# Design review: a minibinder against nucleoside 2-deoxyribosyltransferase

The surface of nucleoside 2-deoxyribosyltransferase covered in this review comprised its C-terminal helix and the neighboring strands and loops, a patch of mixed hydrophobic, polar and charged residues. The binder was a 69-residue miniprotein with three helices.

Target sequence: MDKMKDKKTVFLCTPHKLGDLNYELIKRIESLGFNVLCAVTHSPKNVPYNERFKKNVELIRKADIFIAVLKDYGKDLTAEVGMAYAWDMPRIGINYNAEEKDVMCYYALQKIIEPGQLEEVLSEMIALQ

Starting binder sequence: QHRFLQVFFLPAPEKEVVLKEFQADLARLRAAGSGSPKNLEDVAKTELKVRMLKKLLVETKAKEAAAQQ

In silico complex, binder last:
């Protein structure tokens, strides 16, 4: 049979200046066997803004799972959650300080989980495929 | 398009439908019973999916019941 592992790809959508938390989350997700894409590590920085936008959109669309880090997030993260919703991507949020009143973000996600649940949720999703 | 996450997020009635499908798949794989490495692998994978989905279905029903208040 097919013994090749088809690694699934996560797009990790982070707010501006997440710092070391971004790399911590990448490491945790990679440890479960996922490929991780994110703007911090995969988006070009020395290009016109419209090219950065296009690259970010490409990264999101390459992913199998969209994960939003809901910590001091703003307009860009919310817009990307909207794109994931419109494209019907599997999409979860990680609750650092999520606010229900941010309805276009909050209710566009299929599930908002606590940071400690990340490995469990992703592992359960893999087991069902 | 058909992402492996879809079942995880389904409400309880829809999870029940998928569970019956997995159970039927398991029955067919066992009835085919070739014993080949591929057959044994498919049986094991399907058994795991059934066990996991049963667990998730219980959790989903509890969450939905709590939401009904």
């Amino acid at each position: 049979m097919d013994k090749m592992k088809d690694k699934k790809t996560v797009f990790l959508c982070t707010p501006h200046k997440l710092g070391d938390l971004n790399y911590e989350l990448i490491k945790r997700i990679e440890s479960l066997g996922f490929n991780v894409l994110c703007a911090v590590t995969h988006s070009p920085k020395n290009v016109p803004y419209n090219e950065r936008f296009k690259k970010n959109v490409e990264l999101i669309r390459k992913a199998d799972i969209f994960i939003a880090v809901l910590k001091d997030y703003g307009k860009d993260l919310t817009a990307e959650v909207g794109m994931a919703y419109a494209w019907d991507m599997p999409r979860i949020g990680i609750n650092y300080n999520a606010e229900e009143k941010d309805v276009m973000c909050y209710y566009a996600l299929q599930k908002i989980i606590e940071p400690g649940q990340l490995e469990e949720v992703l592992s359960e999703m893999i087991a069902l495929q | 398009q058909h992402r492996f996450l879809q079942v995880f997020f389904l409400p309880a009635p829809e999870k029940e439908v998928v569970l019956k499908e997995f159970q039927a798949d398991l029955a067919r794989l066992r009835a085919a019973g070739s014993g080949s490495p591929k057959n044994l692998e498919d049986v094991a994978k399907t058994e795991l999916k059934v066990r996991m989905l049963k667990k998730l279905l219980v959790e989903t029903k509890a969450k939905e019941a709590a939401a009904q208040q």

All structures and binding effects described here came from computation rather than experiment. Each variant was made from, and compared with, the best design up to that point, called the baseline.

## Binder helices 1 and 3

Predicted binding after K38V, in binder helix 3, remained comparable. Neither the starting design nor this variant could be placed reliably on the target, so the exchange of a charge for a small branched side chain could not be tied to contacts. The baseline was unchanged.

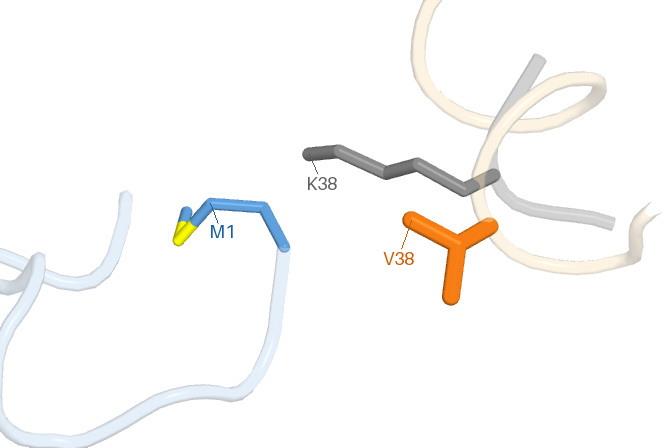
K38V is shown with target Met1, with the old side chain in gray, the new one in orange and the target in blue. Throughout, dashed lines are the polar contacts of just the one model drawn; a bond that most other predictions lack is treated as absent in the text.

For the R3K variant, in helix 1, computed affinity stayed level. The mutation preserved the positive charge and left the binding mode unresolved, and it was not kept.

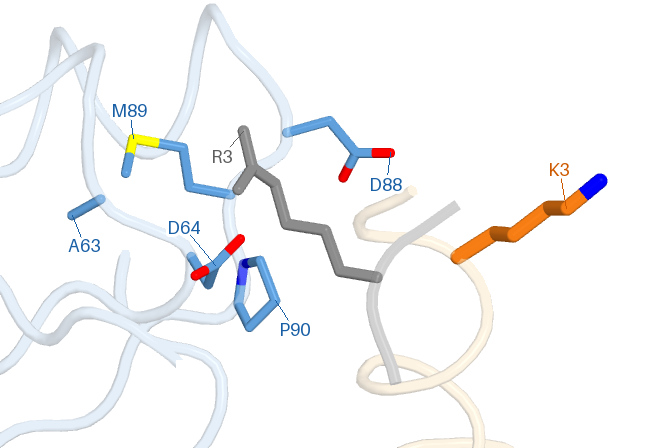
R3K is shown with target Ala63, Asp64, Asp88, Met89 and Pro90.

L53I, in helix 3, seemed unfavorable to modelled binding. Isoleucine branches next to the backbone and generally suits a helix less well than leucine, which may have mattered, but neither design had a dependable pose to confirm it. Binder Leu53 stayed.

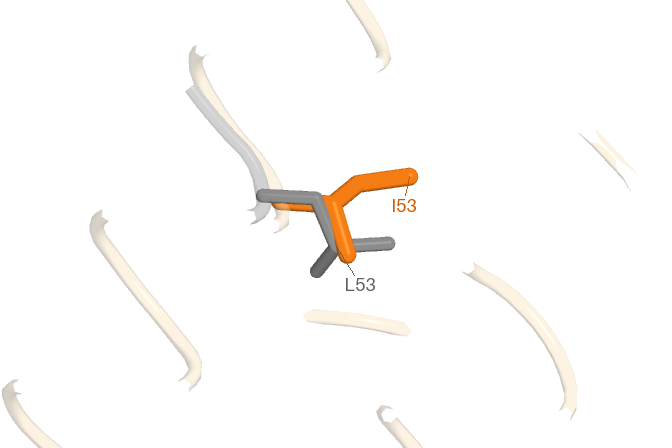
L53I is shown with the old binder laid onto the new pose and no target residue close enough to draw.

Predicted binding deteriorated after F9N, in helix 1. A large hydrophobic ring gave way to a small polar amide, but with the binder's position uncertain before and after, no particular contact could be blamed.

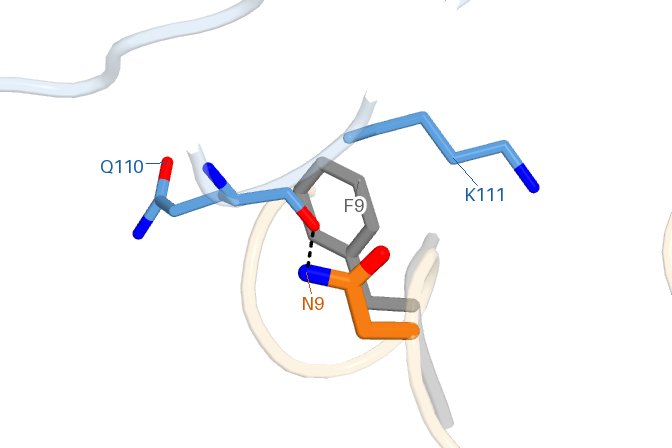
F9N is shown with target Gln110 and Lys111, the old binder laid onto the new pose.

For the R3F variant, expected affinity fell. Since lysine had been tolerated here, binder position 3 may have preferred a charged or flexible side chain to an aromatic one. There was no trustworthy complex in which to check this, and arginine was retained.

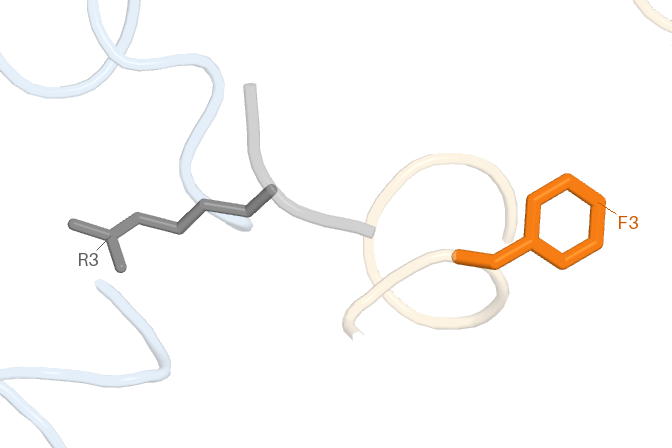
R3F is shown with the old binder laid onto the new pose and no target residue within drawing range.

F9Y appeared unfavorable to computed binding. It added only a hydroxyl, and the docking remained uncertain. Together with F9N, it suggested that polarity was unwelcome at binder position 9, which remained phenylalanine.

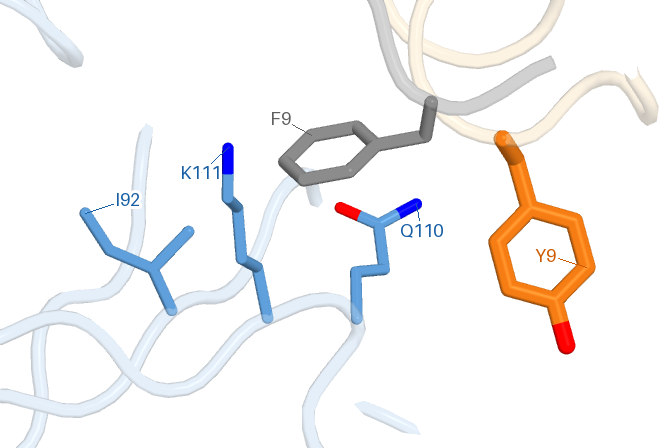
F9Y is shown with target Ile92, Gln110 and Lys111.

After F4N, in helix 1, predicted binding improved greatly. The previously unsettled binder now had a well-defined pose, with its Asn4 resting against Gln129, the last residue of the target. That modest contact seemed too little to explain the gain, so the bulky phenylalanine may have obstructed the seating of helix 1 or encouraged competing arrangements. F4N entered the baseline.

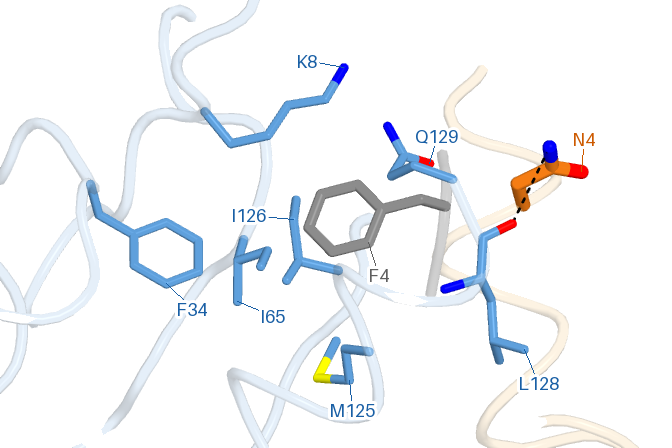
F4N is shown with target Lys8, Phe34, Ile65, Met125, Ile126, Leu128 and Gln129.

For the Q1S variant, modelled affinity stayed level with the new baseline. Neither glutamine nor serine made a lasting contact from this loop position at the binder's N-terminus, consistent with the lack of effect. The mutation was not carried forward.

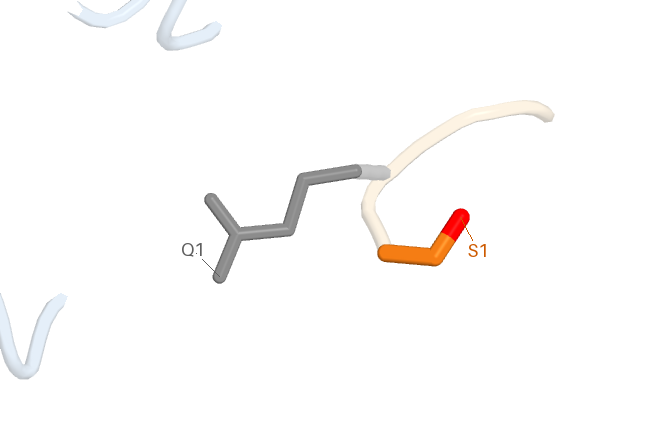
Q1S is shown alone, with no target residue close enough to draw.

## The target's C-terminal helix and adjoining strands

L53R seemed strongly unfavorable to predicted binding. In the baseline, binder Leu53 lay against target Leu128, whereas the arginine variant had no reliable pose. A long charged side chain probably could not replace that hydrophobic pairing. The earlier loss with isoleucine suggested that shape mattered here too, and leucine was kept.

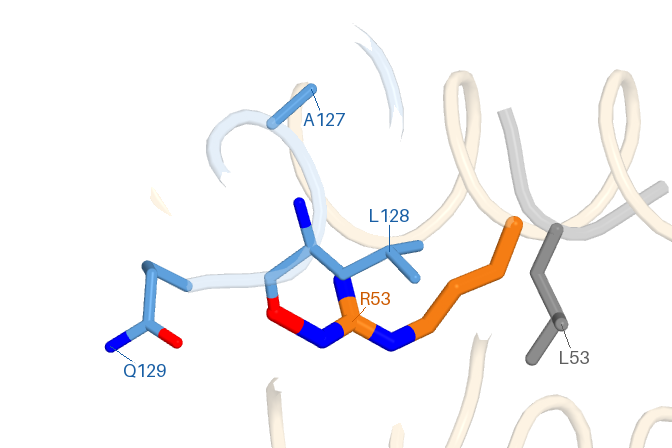
L53R is shown with target Ala127, Leu128 and Gln129.

Computed binding deteriorated sharply after the combination of L5I, F9E and K63A. In helix 1, binder Leu5 had nestled among target Asp64, Ile65, Pro90, Met125, Ile126 and Gln129, while binder Phe9 had covered target Pro90, Ile92, Gln110, Lys111 and Met125. Binder Lys63, in helix 3, had been close to the like charge of target Lys111.

The variant lost its defined binding mode and was dropped. A carboxylate in the partly hydrophobic site of binder Phe9 was a plausible cause, in keeping with the earlier polar replacements, but the three mutations could not be separated.

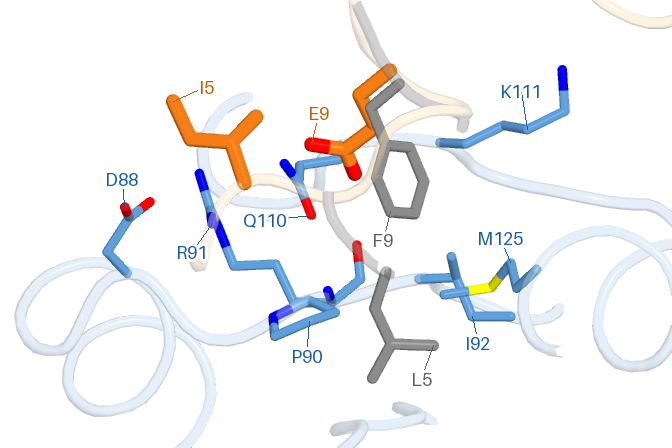
F9E and L5I are shown with target Asp88, Pro90, Arg91, Ile92, Gln110, Lys111 and Met125, the variant laid onto the earlier design's pose.

For the K55L variant, in helix 3, predicted affinity fell steeply. Binder Lys55 had formed a salt bridge with target Glu124, and leucine found no stable partner in its place. Binder Leu5, Lys49 and Leu53 also lost touch with target Met125, Gln129 and Leu128, respectively. The charge pair may therefore have helped to align both helices on the target, and the lysine stayed.

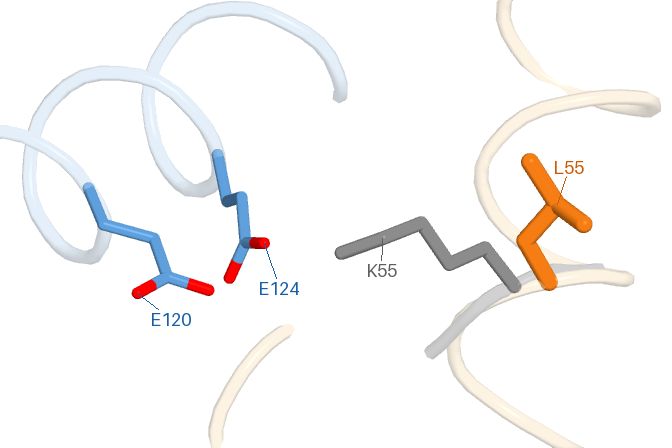
K55L is shown with target Glu120 and Glu124.

N4S, F8W and F9L, placed together in helix 1, seemed inconsequential for modelled binding. Binder Ser4 still met target Gln129, and binder Leu9 reached the same residues as phenylalanine had. Binder Trp8 kept the contacts of Phe8 with target Lys111, Val121, Glu124 and Met125, adding contact with Leu128 and a hydrogen bond to Glu124.

Meanwhile, binder Leu5 gave up target Met125 and Ile126 for target Lys8, and binder Lys49 parted from target Gln129. Gains and losses may have cancelled, and none of these mutations was adopted.

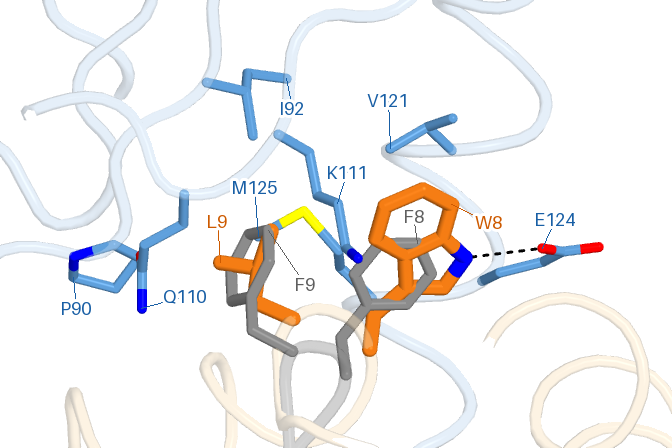
F8W and F9L are shown with target Pro90, Ile92, Gln110, Lys111, Val121, Glu124 and Met125.

## The polar margins of the site

Predicted binding after K63R remained comparable. Arginine, like lysine, held a positive charge near target Lys111, so any repulsion presumably persisted. The baseline kept its lysine.

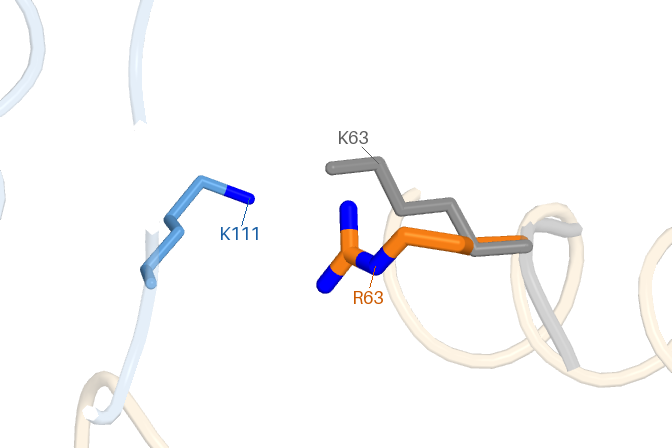
K63R is shown with target Lys111.

For the K49L variant, in helix 3, computed affinity dropped far below the baseline. Binder Lys49 had lain along target Leu128 and Gln129, and with leucine the complex could no longer be modelled with confidence. Lysine offers a hydrocarbon stem with a charged tip, which may have suited this meeting of a hydrophobic residue and a polar chain end. It was retained.

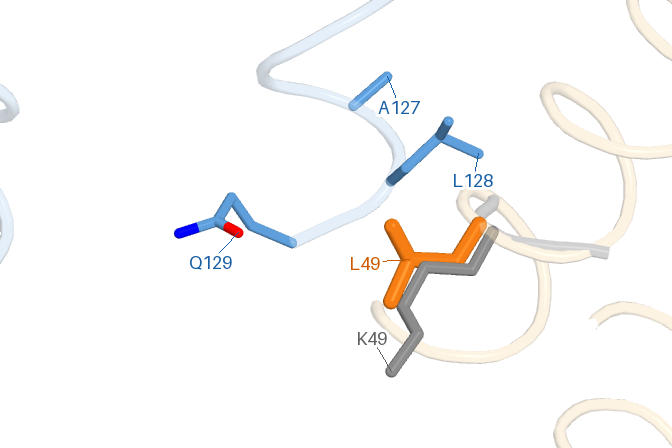
K49L is shown with target Ala127, Leu128 and Gln129, the variant laid onto the earlier design's pose.

Q6Y, in helix 1, appeared highly unfavorable to predicted binding. Binder Gln6 had leaned on target Pro90 while hydrogen bonding to the target's Asp88 backbone and to Gln110. The tyrosine variant had no dependable placement and was set aside. A flexible amide can donate and accept hydrogen bonds at once, and a larger, rigid ring probably could not reproduce its geometry.

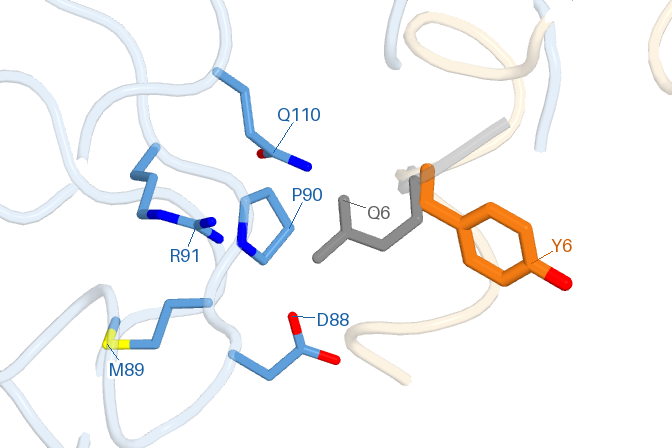
Q6Y is shown with target Asp88, Met89, Pro90, Arg91 and Gln110.

## The face around target Glu124 and Lys111

Modelled binding improved after M52V, in helix 3. Binder Met52 had touched target Glu124, Ala127 and Leu128. Valine kept Glu124 and Leu128, while binder Leu48 picked up Ala127. Binder Lys49 lost its packing against target Leu128 and Gln129, and binder Leu56 also left Leu128.

A compact side chain may have let the helices fit together more comfortably, although the contacts alone did not account for the gain. M52V joined F4N in the baseline.

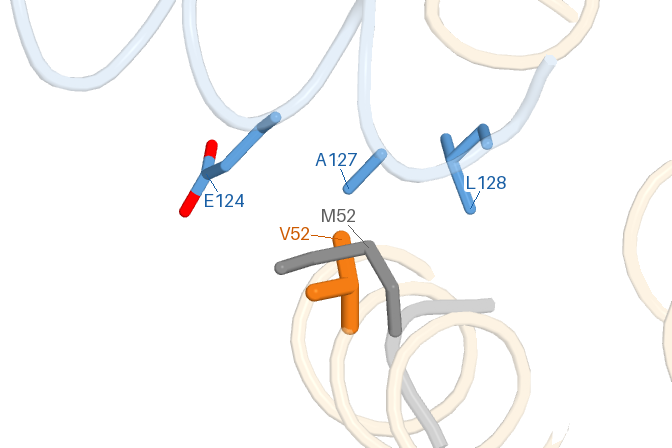
M52V is shown with target Glu124, Ala127 and Leu128.

For the variant combining Q1S, F8P and K63E, predicted affinity rose. Binder position 1 still had no lasting partner. At position 8, proline gave up the phenylalanine's contacts with target Lys111 and Val121, kept Glu124 and Met125, and reached Leu128. Binder Glu63 replaced the pairing of like charges with a salt bridge to target Lys111. Nearby, binder Phe9 traded target Pro90 for Val121, and binder Gln6 and Leu56 gained packing against target Gln110 and Glu124, respectively.

The charge reversal offered the simplest chemical explanation, as Q1S had been neutral in an earlier baseline and proline usually strains a helix. However, proline could also have reshaped helix 1 usefully, and neither F8P nor K63E was tested alone. All three mutations were carried forward.

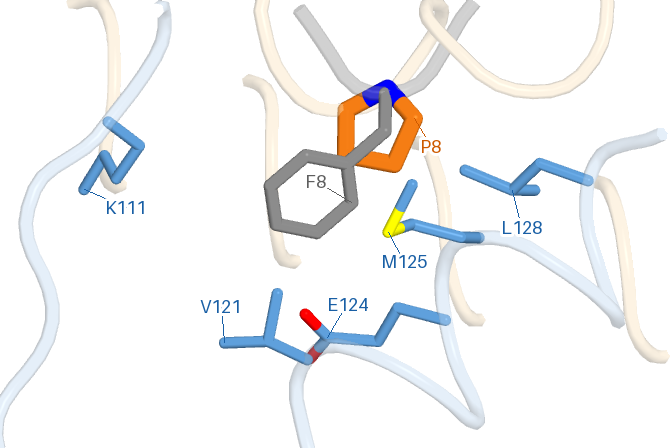
F8P is shown with target Lys111, Val121, Glu124, Met125 and Leu128.

## The loops around target Pro90

L5A seemed very unfavorable to computed binding. Binder Leu5 had spanned target Asp64, Ile65, Pro90, Met125 and Gln129, of which alanine reached only Pro90 and Gln129. Binder Pro8 also lost target Glu124, and the salt bridge from binder Glu63 to target Lys111 disappeared. A methyl group probably left this site underfilled and loosened the wider interface, so leucine stayed.

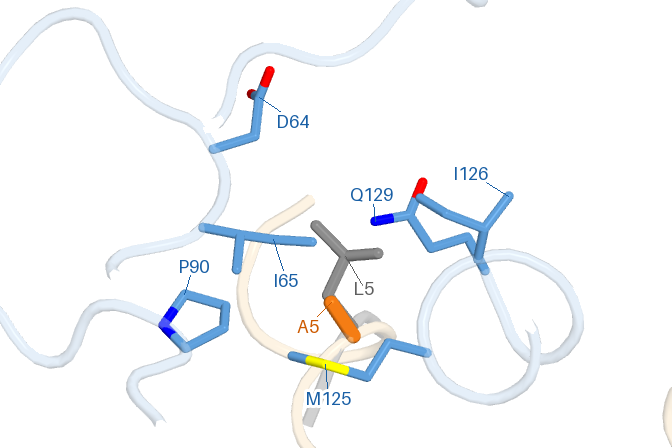
L5A is shown with target Asp64, Ile65, Pro90, Met125, Ile126 and Gln129.

After H2N, P8I and L53V together, predicted binding deteriorated. Binder His2, in helix 1, had hydrogen bonded to the backbone of target Asp88 and rested on Met89 and Pro90, whereas asparagine kept only Pro90. Binder Ile8 retained target Met125 but not Glu124 or Leu128, while binder Val53 still touched Leu128. Binder Leu5 also lost target Asp64 and Gln129, and binder Phe9 lost target Val121.

The thinner contact along helix 1 could explain the decline, though valine shares the branching of the earlier L53I and may have contributed. No single mutation could be held responsible, and the baseline stood.

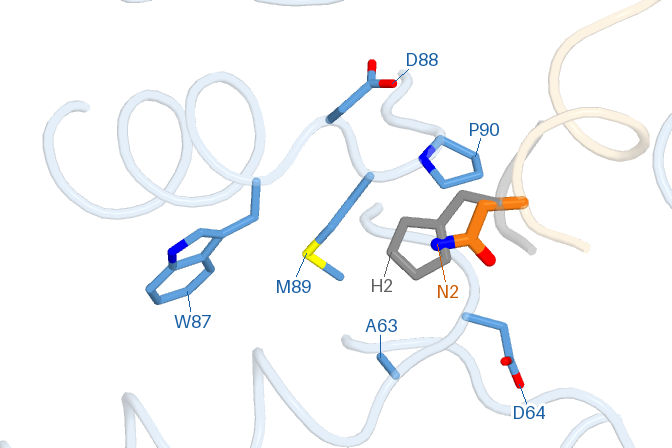
H2N is shown with target Ala63, Asp64, Trp87, Asp88, Met89 and Pro90.

## The interface as a whole

The best design overall carried Q1S, F4N, F8P, M52V and K63E. It was predicted to bind far better than the starting design, with a confidently modelled interface.

Final binder sequence: SHRNLQVPFLPAPEKEVVLKEFQADLARLRAAGSGSPKNLEDVAKTELKVRVLKKLLVETKAEEAAAQQ

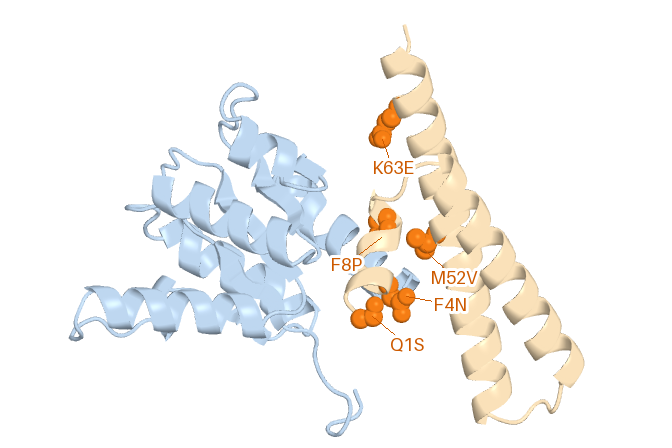
The final complex is shown with the target in pale blue, the binder in pale orange and the side chains that differ from the start as orange spheres.

The predictions favored a hydrophobic center on binder helix 1, with leucine at position 5 filling the space among target Ile65, Pro90 and Met125, and phenylalanine at position 9 against target Ile92, Val121 and Met125. Leucine at 9 was tolerated within a combination, and the support for proline at 8 also came only from a combination. Alongside these, the models favored a small polar residue at binder position 4 by target Gln129, and retained binder His2 and Gln6 for hydrogen bonds to the target's Asp88 backbone, with Gln6 also bonding to target Gln110.

On helix 3, the predictions favored compact valine at position 52 and leucine at 53 against target Leu128, which binder Val7 and Phe22 also touched in the final model. Binder Lys49 lay against Leu128 there too and hydrogen bonded to the backbone of target Gln129. Complementary charges completed the interface, with binder Lys55 facing target Glu120 and Glu124, and binder Glu63 facing target Lys111.

The predictions argued against phenylalanine at binder positions 3 and 4, alanine at 5, tyrosine at 6, polar groups at 9, charge or branching next to the backbone at 53, and leucine in place of the lysines at 49 and 55.